# Nanobody edits against an AsnC/Lrp ligand binding domain

The target is the transcription regulator AsnC/Lrp ligand binding domain-containing protein from Actinomycetes, possibly just one domain of it.

Target sequence: MILGYHARIDPSMIGRAFEVHVEFELADQGKDTVEAFEAALVAFEQVVEARRMFGRPDYLALVAVADLPTYEQFMTRQLMALPGLGRLQSRFAMKTIKSEILST

Starting nanobody, numbered sequentially along the chain: QVKLEESGGGLVQAGRSLRLSCAASEHTDGIKVMGWFRQAPGKERESVAVIVWSSGRASYADSVKGRFTISRDNAKKTLYLQMNSLKPEDTAVYYCAAIRGRKGKGWSWGQGTQVTVSS

This is the structural model for those sequences.
């Protein structure tokens, strides 16, 4: 048994090789809508990280899927219907220069 | 997890209406969001409408705005979808879905109900 070991799974092995940073801005920031947005966002398995930000954007998420067509379908069919959403913008990395896992 | 049962699907003529229902049972405390999704043959599942459970505030896909109305009865833990002015393009299996709390492990899904719109 490996207790306390933090394994890193190769994302391509589970169809998660394609990562997108997604910016969200809410049009409706009532308390119930914010709670519903956050609950719905983090419930998607494709969303591997989500943060509420000071300033803009209101939220920054990391989405991991198999490829760009899969991301496009996920974004248009599921993310764009999130409660209270005003704006969604997808950001794609041109190149990864350094990468460290800060909370492992 | 939340147990979800959809009903009200069927075959209808274009331009007519249907009302879908979804009864939630088991572990219904803590539901934050419910919604309707649909999946047409050969296509990916897509959101139709979602509702913030506590407030009743709704969000809709552009393709159904003005035609479909999501609503809920908090006392009965039942979600509804009123579908007016149905089009053949609305033909799909409709799924009820629910989320409990921020740390949920994903959407809970019903078995689905078929809606077929003939021209």

All structures and binding effects here are model predictions, and experiments might show otherwise.

## S54D + G106S

Q: What does S54D + G106S do to the starting design?

A: It is predicted to destabilize the complex greatly, leaving no reliable pose. The binder's S54, in CDR2, hydrogen bonds to target D32, while G106 in CDR3 only grazes target A43. Aspartate would set a negative charge beside D32, but the two edits cannot be judged separately.

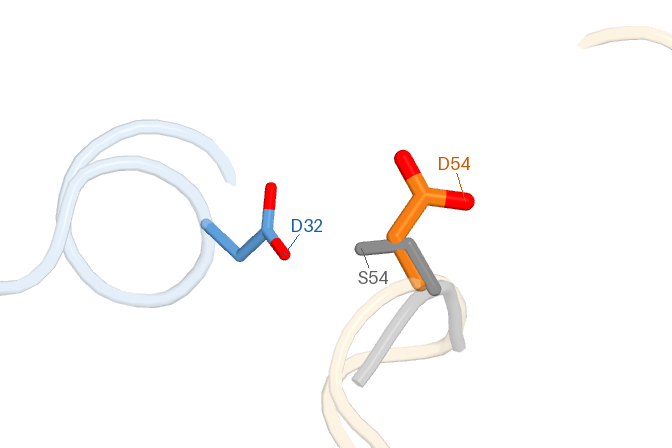
S54D near target D32, overlaid on the starting pose, with the old side chain gray, the new one orange and target residues blue. The close-ups each come from a single predicted structure, whose polar contacts are dashed; a bond that most other predictions lack is treated as absent in the text.

## V33Q + S54G + S55Y

Q: How does V33Q + S54G + S55Y compare?

A: This candidate is far inferior by the score, and its placement is uncertain. V33Q puts a polar group where CDR1 rests on target A36, and S54G removes the hydroxyl that bonds to D32. S55Y adds bulk at a position with no consistent contact. Any of these could contribute.

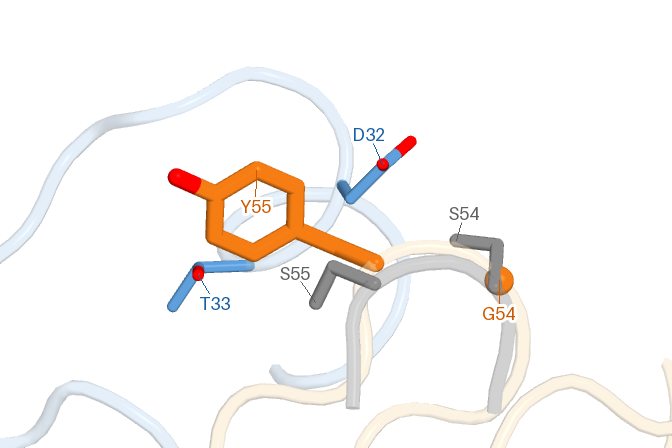
S55Y and S54G overlaid on the starting pose, with target D32 and T33.

## K32Q + R57Y + R102A

Q: What follows from K32Q + R57Y + R102A?

A: The set is computed to be highly unfavorable. The binder's R57 forms a salt bridge with target D28, R102 forms one with E38, and K32 lies near E35. Removing these positive charges plausibly weakens attraction to the acidic surface, though no dependable pose emerges to confirm it.

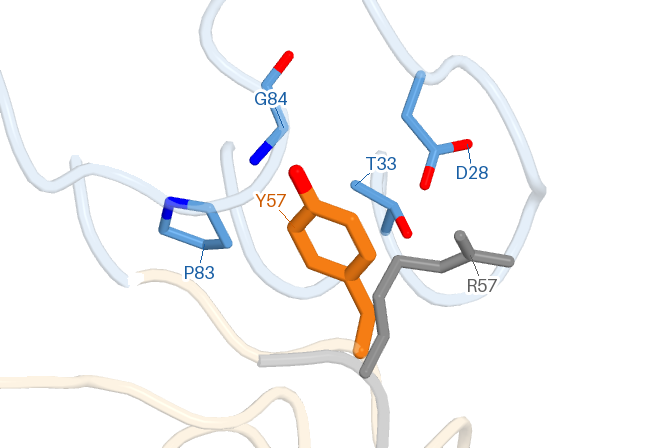
R57Y overlaid on the starting pose, with target D28, T33, P83 and G84.

## R102A + W107I

Q: How does CDR3 respond to R102A + W107I?

A: By the score the pair is much inferior, with no settled binding mode. Alanine cannot keep R102's salt bridge to target E38. Isoleucine lacks the broad ring that W107 lays against target A40 and F44, so nonpolar packing may suffer too.

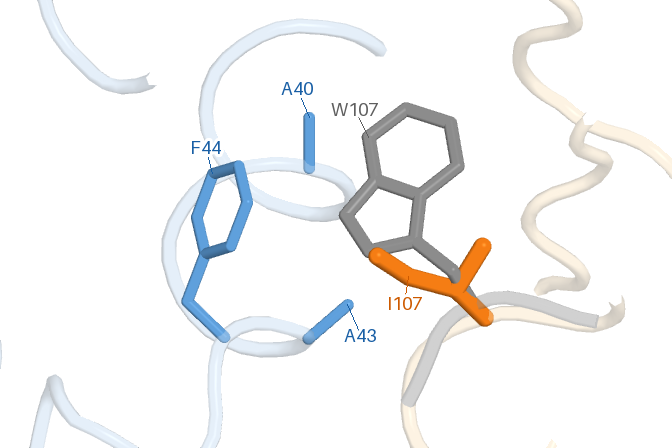
W107I overlaid on the starting pose, with target A40, A43 and F44.

## V33I + S54D

Q: What happens with V33I + S54D?

A: Strong destabilization is predicted, and the nanobody cannot be placed with confidence. Isoleucine enlarges the side chain touching target A36, and aspartate replaces the hydrogen bond donor facing D32. S54D has now appeared in two poor candidates, but never alone.

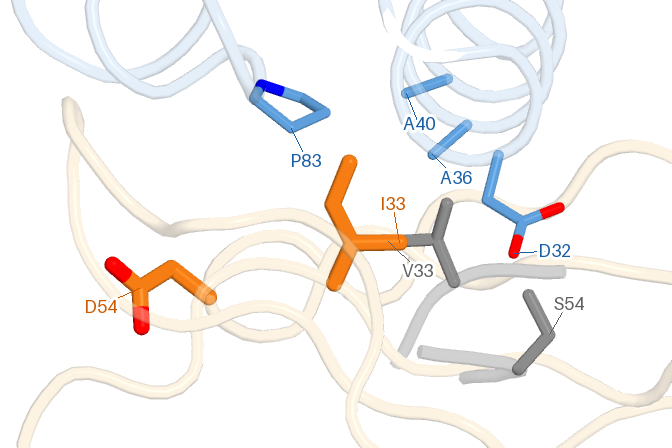
V33I and S54D with target D32, A36, A40 and P83.

## V50A + S59T

Q: What is the effect of V50A + S59T in CDR2?

A: It is computed to be unfavorable, and the pose is unresolved. The binder's V50 sits against P83 in a target loop, which alanine may be too short to reach. S59 only skims target A81 through G84, so the role of threonine's extra methyl is unclear.

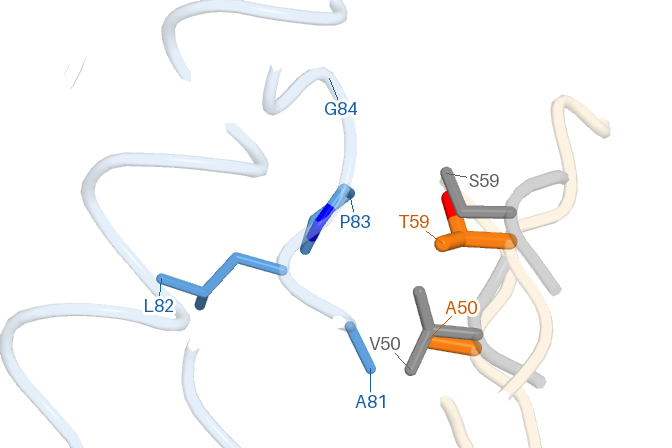
S59T and V50A with target A81, L82, P83 and G84.

## K105N + G106L

Q: Where does K105N + G106L stand?

A: It is inferior by the score and yields no trustworthy pose. K105 has no lasting target contact and G106 merely brushes A43, so the contacts explain little. Replacing glycine may restrict the shapes CDR3 can adopt.

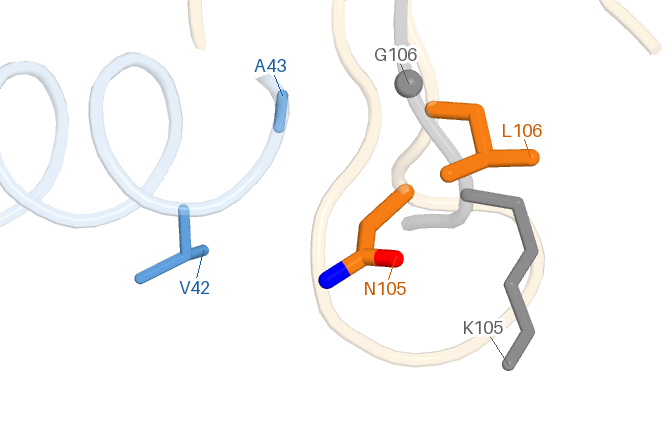
K105N and G106L overlaid on the starting pose, with target V42 and A43.

## V52I + S54A

Q: What does V52I + S54A do in CDR2?

A: The pair is predicted to stabilize the complex and becomes the current lead. V52 touched target D32 and A36, and the longer I52 also reaches T33 and P83, apparently filling space between helix and loop. A54 trades the hydrogen bond to D32 for simple packing.

Elsewhere, the binder's V33 gains contact with P83 and I99 with A40, while R57 loses its packing on D28 but keeps the salt bridge. Broader nonpolar contact is a likely explanation, though neither edit is isolated.

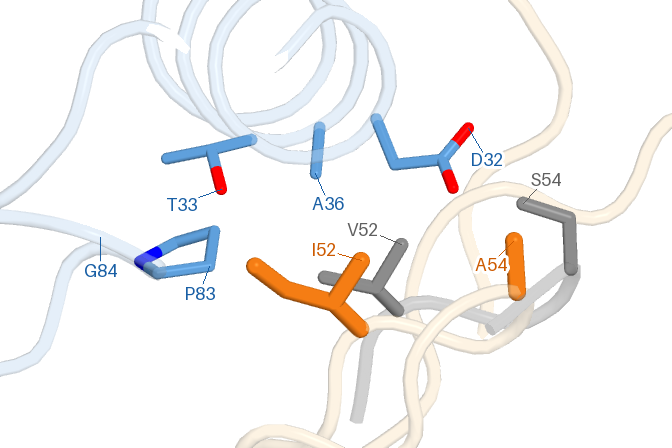
V52I and S54A with target D32, T33, A36, P83 and G84.

## S55H + R57I

Q: How does S55H + R57I compare with the current lead?

A: It is far inferior by the score, with no convincing pose. Isoleucine cannot form R57's salt bridge to target D28, and histidine adds a ring where S55 lightly touched D32. Lost charge, added bulk or both may matter.

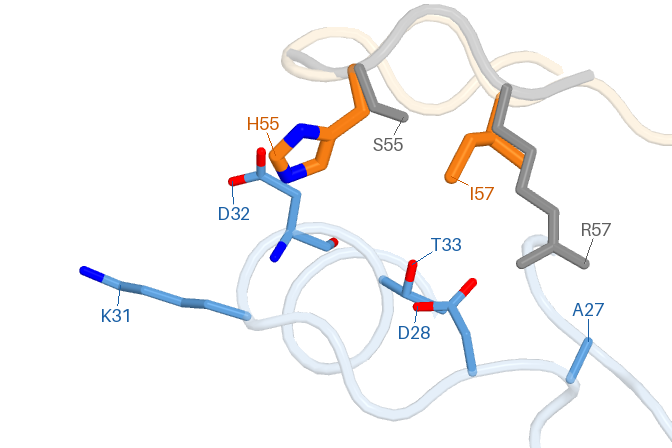
R57I and S55H overlaid on the lead's pose, with target A27, D28, K31, D32 and T33.

## I52K + S59G + G106A

Q: What comes of I52K + S59G + G106A?

A: These edits are computed to be very unfavorable, and the binding mode becomes uncertain. Lysine brings a charge into the largely nonpolar spot that I52 fills among target D32, T33, A36 and P83. That seems the likeliest cost, since S59 and G106 hardly meet the target, though backbone effects are possible.

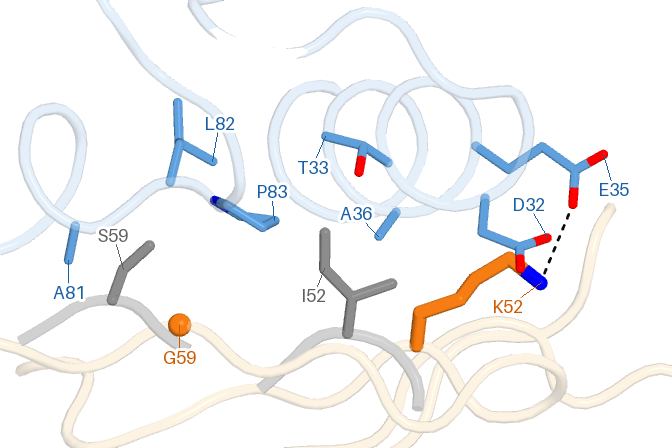
I52K and S59G with target D32, T33, E35, A36, A81, L82 and P83.

## G30S + A54D + I99A

Q: What does G30S + A54D + I99A do to the current lead?

A: It is predicted to stabilize the complex greatly, and all three edits are carried forward. In CDR3, I99 touched target A39, A40 and A43, whereas A99 touches only A39. Position 30 makes no regular contact before or after. D54 still packs on target D32 but puts like charge near D32 and E35, which would ordinarily be a cost.

Elsewhere, the binder's K32 now packs on E35, V33 shifts from P83 to A40, and framework E46 gains a salt bridge to R77 as S47 loses one hydrogen bond to that residue. A smaller residue 99 may let the nanobody settle differently on the helix, but the credit belongs to the combination. Aspartate at 54 is evidently acceptable in this setting.

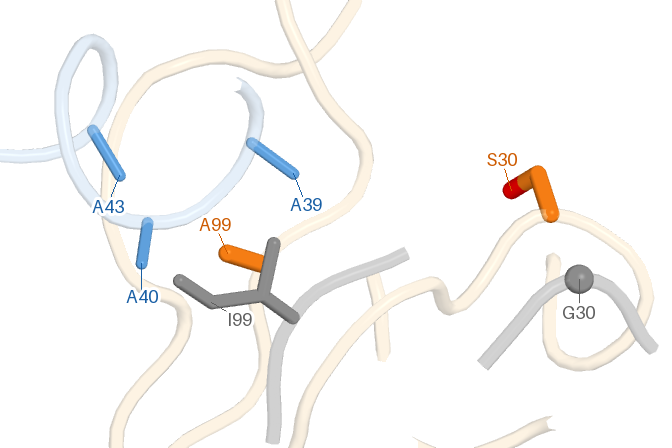
I99A and G30S with target A39, A40 and A43.

## I52L + D54S

Q: What is the result of I52L + D54S?

A: The candidate is much inferior by the score. L52 touches the same target residues as I52, and S54 restores the hydrogen bond to D32 while removing the like charge. These contacts do not account for the drop.

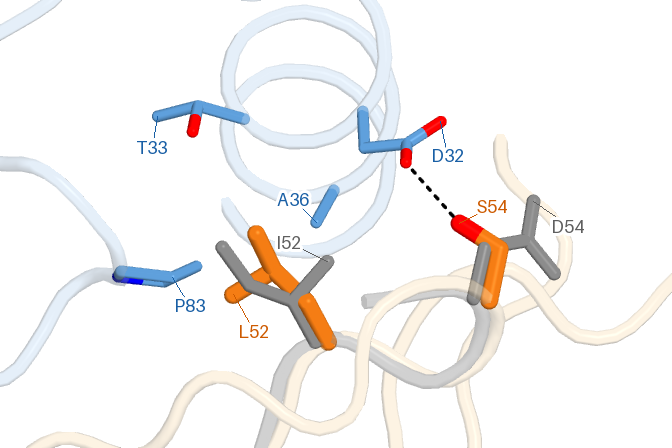
I52L and D54S with target D32, T33, A36 and P83.

## D54N + A99Y

Q: How does D54N + A99Y fare?

A: A large destabilization is predicted, with no firm pose. Asparagine removes the charge beside target D32 with little change in size. Tyrosine is far larger than A99 and may crowd the helix at target A39.

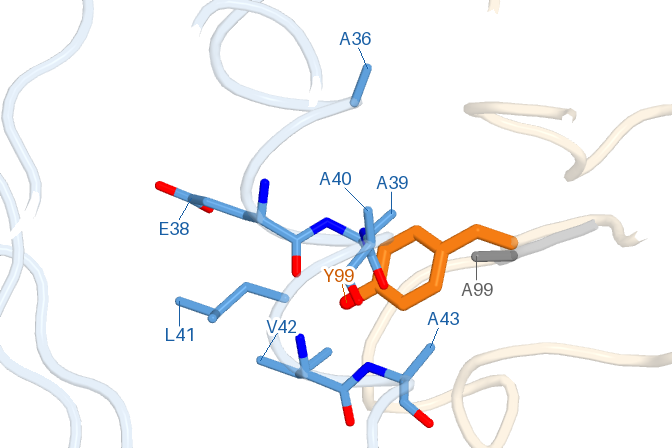
A99Y overlaid on the lead's pose, with target A36 and E38 through A43.

## V50I + R57W + G106P

Q: What about V50I + R57W + G106P?

A: The combination is computed to be strongly unfavorable. Residue 50 moves from target P83 to A81, and W57 gives up the D28 salt bridge for a glancing contact with T33. P106 packs on target E45, where glycine only neared A43. The binder's S47 regains its bond to the R77 backbone, but D54 stops packing on D32. The larger side chains may be shifting the fit.

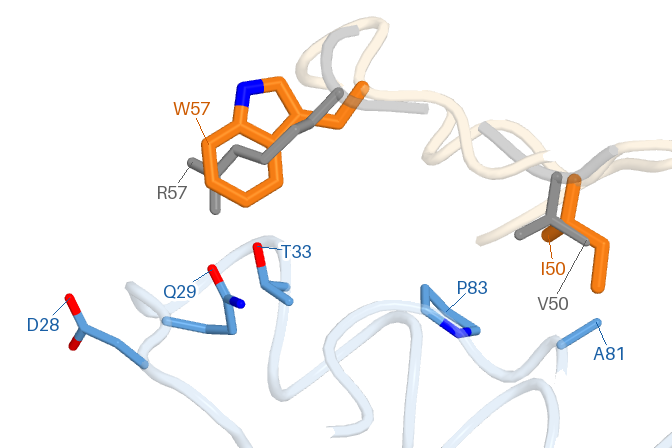
R57W and V50I with target D28, Q29, T33, A81 and P83.

## R57S + R102Y

Q: What does R57S + R102Y do?

A: The score is essentially unchanged, and the current lead stays. S57 loses the salt bridge to target D28, and S55 takes over from D54 in packing on D32. In this lead R102 only grazes target V42, as does Y102. The D28 bridge therefore seems dispensable here, so earlier losses involving position 57 may reflect bulky hydrophobic replacements or accompanying edits.

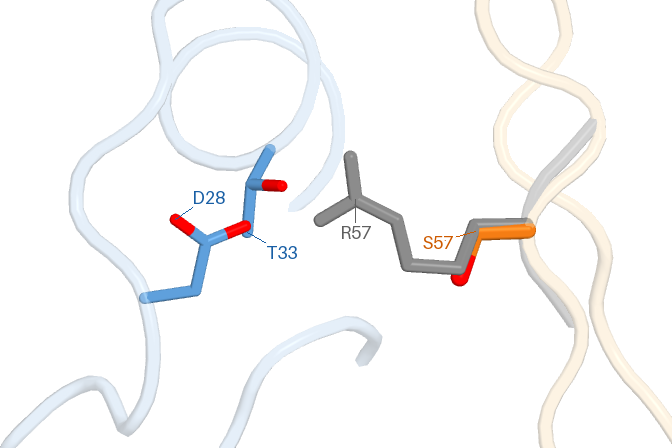
R57S with target D28 and T33.

## S30G + I52N + A99D

Q: How does the current lead take S30G + I52N + A99D?

A: The set is predicted to destabilize the complex severely, and no clear pose remains. Asparagine makes residue 52 polar beside target A36 and P83, while aspartate puts a charge against A39. Both seem ill suited to these nonpolar surfaces. S30 has no stable contact, so any effect there would be indirect.

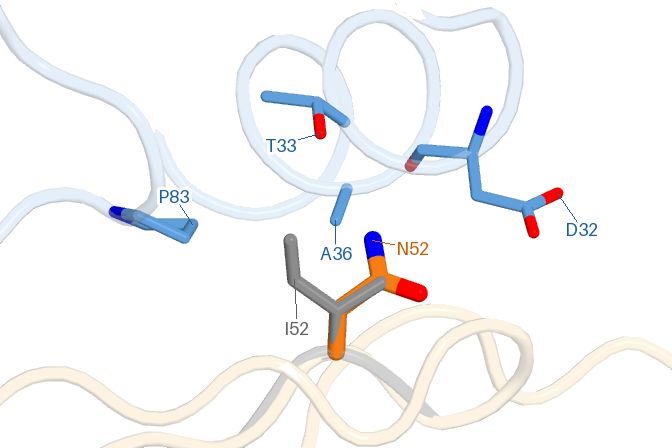
I52N overlaid on the lead's pose, with target D32, T33, A36 and P83.

## R100K + R102Y

Q: What is the outcome of R100K + R102Y in CDR3?

A: It is computed to be roughly neutral and is not kept. K100 retains arginine's charge and its faint contact with target A39, while Y102 loses the slight touch on V42. Both positions appear peripheral in this lead.

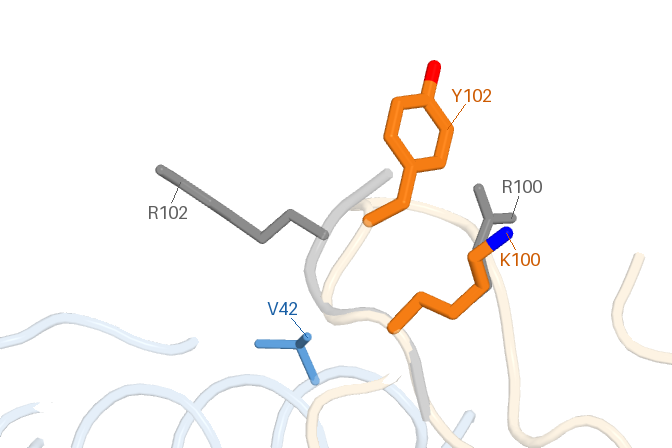
R100K and R102Y with target V42.

## V33L + W107F

Q: How does V33L + W107F compare?

A: The pair is about level by the score, so the current lead is retained. L33 keeps target A36 and exchanges A40 for P83, which the binder's V50 releases. F107 covers A40, A43 and F44 as tryptophan does in this lead, but loses the backbone hydrogen bond to A43. A smaller aromatic ring seems adequate.

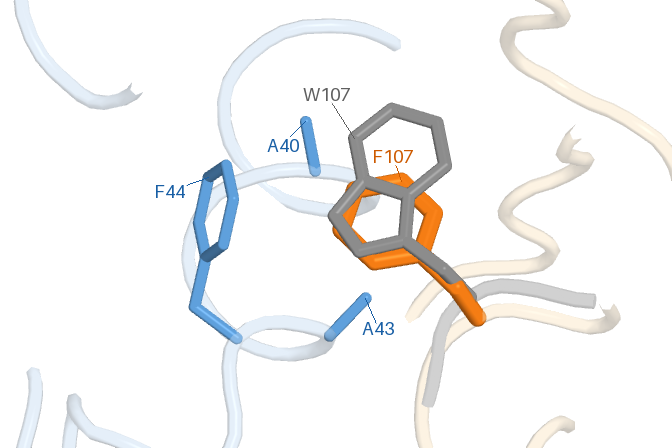
W107F with target A40, A43 and F44.

## The final design and the target's preferences

The best design carries G30S + V52I + S54D + I99A. It is far superior to the start by the score, and its predicted interface is moderately confident.

Final sequence: QVKLEESGGGLVQAGRSLRLSCAASEHTDSIKVMGWFRQAPGKERESVAVIIWDSGRASYADSVKGRFTISRDNAKKTLYLQMNSLKPEDTAVYYCAAARGRKGKGWSWGQGTQVTVSS

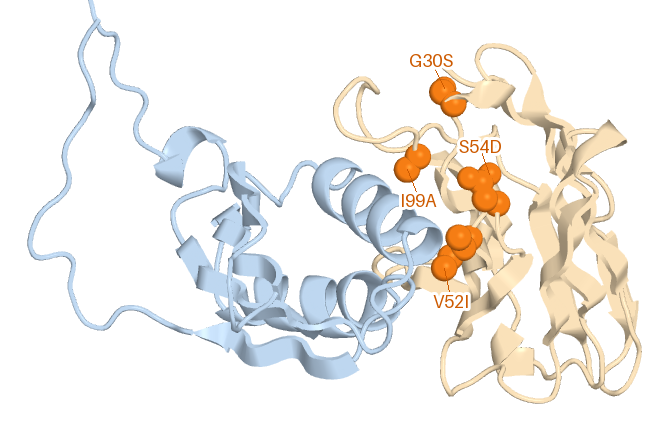
The final complex, with the target pale blue, the binder pale orange and side chains that differ from the start as orange spheres.

The predictions favor nonpolar side chains fitted to the target's alanine-rich helix and to P83. On the binder, that means isoleucine at 52, valine at 50, valine or leucine at 33, alanine at 99, and an aromatic ring at 107 over target A40, A43 and F44.

Polar contacts surround this patch. Binder K32 forms a salt bridge with target E35, and framework residues 44 to 47 hold R77 and Q78 through backbone hydrogen bonds and the E46 salt bridge, although those framework residues were never varied. R57 and R102 appear replaceable in the final design. D54 belongs to the best combination despite its acidic neighbors, but its own contribution is unknown.

The predictions argue against polar or charged residues at 52, large or acidic ones at 99, bulky hydrophobic ones at 57, and replacing G106. Every candidate combined edits, so each of these preferences remains an inference.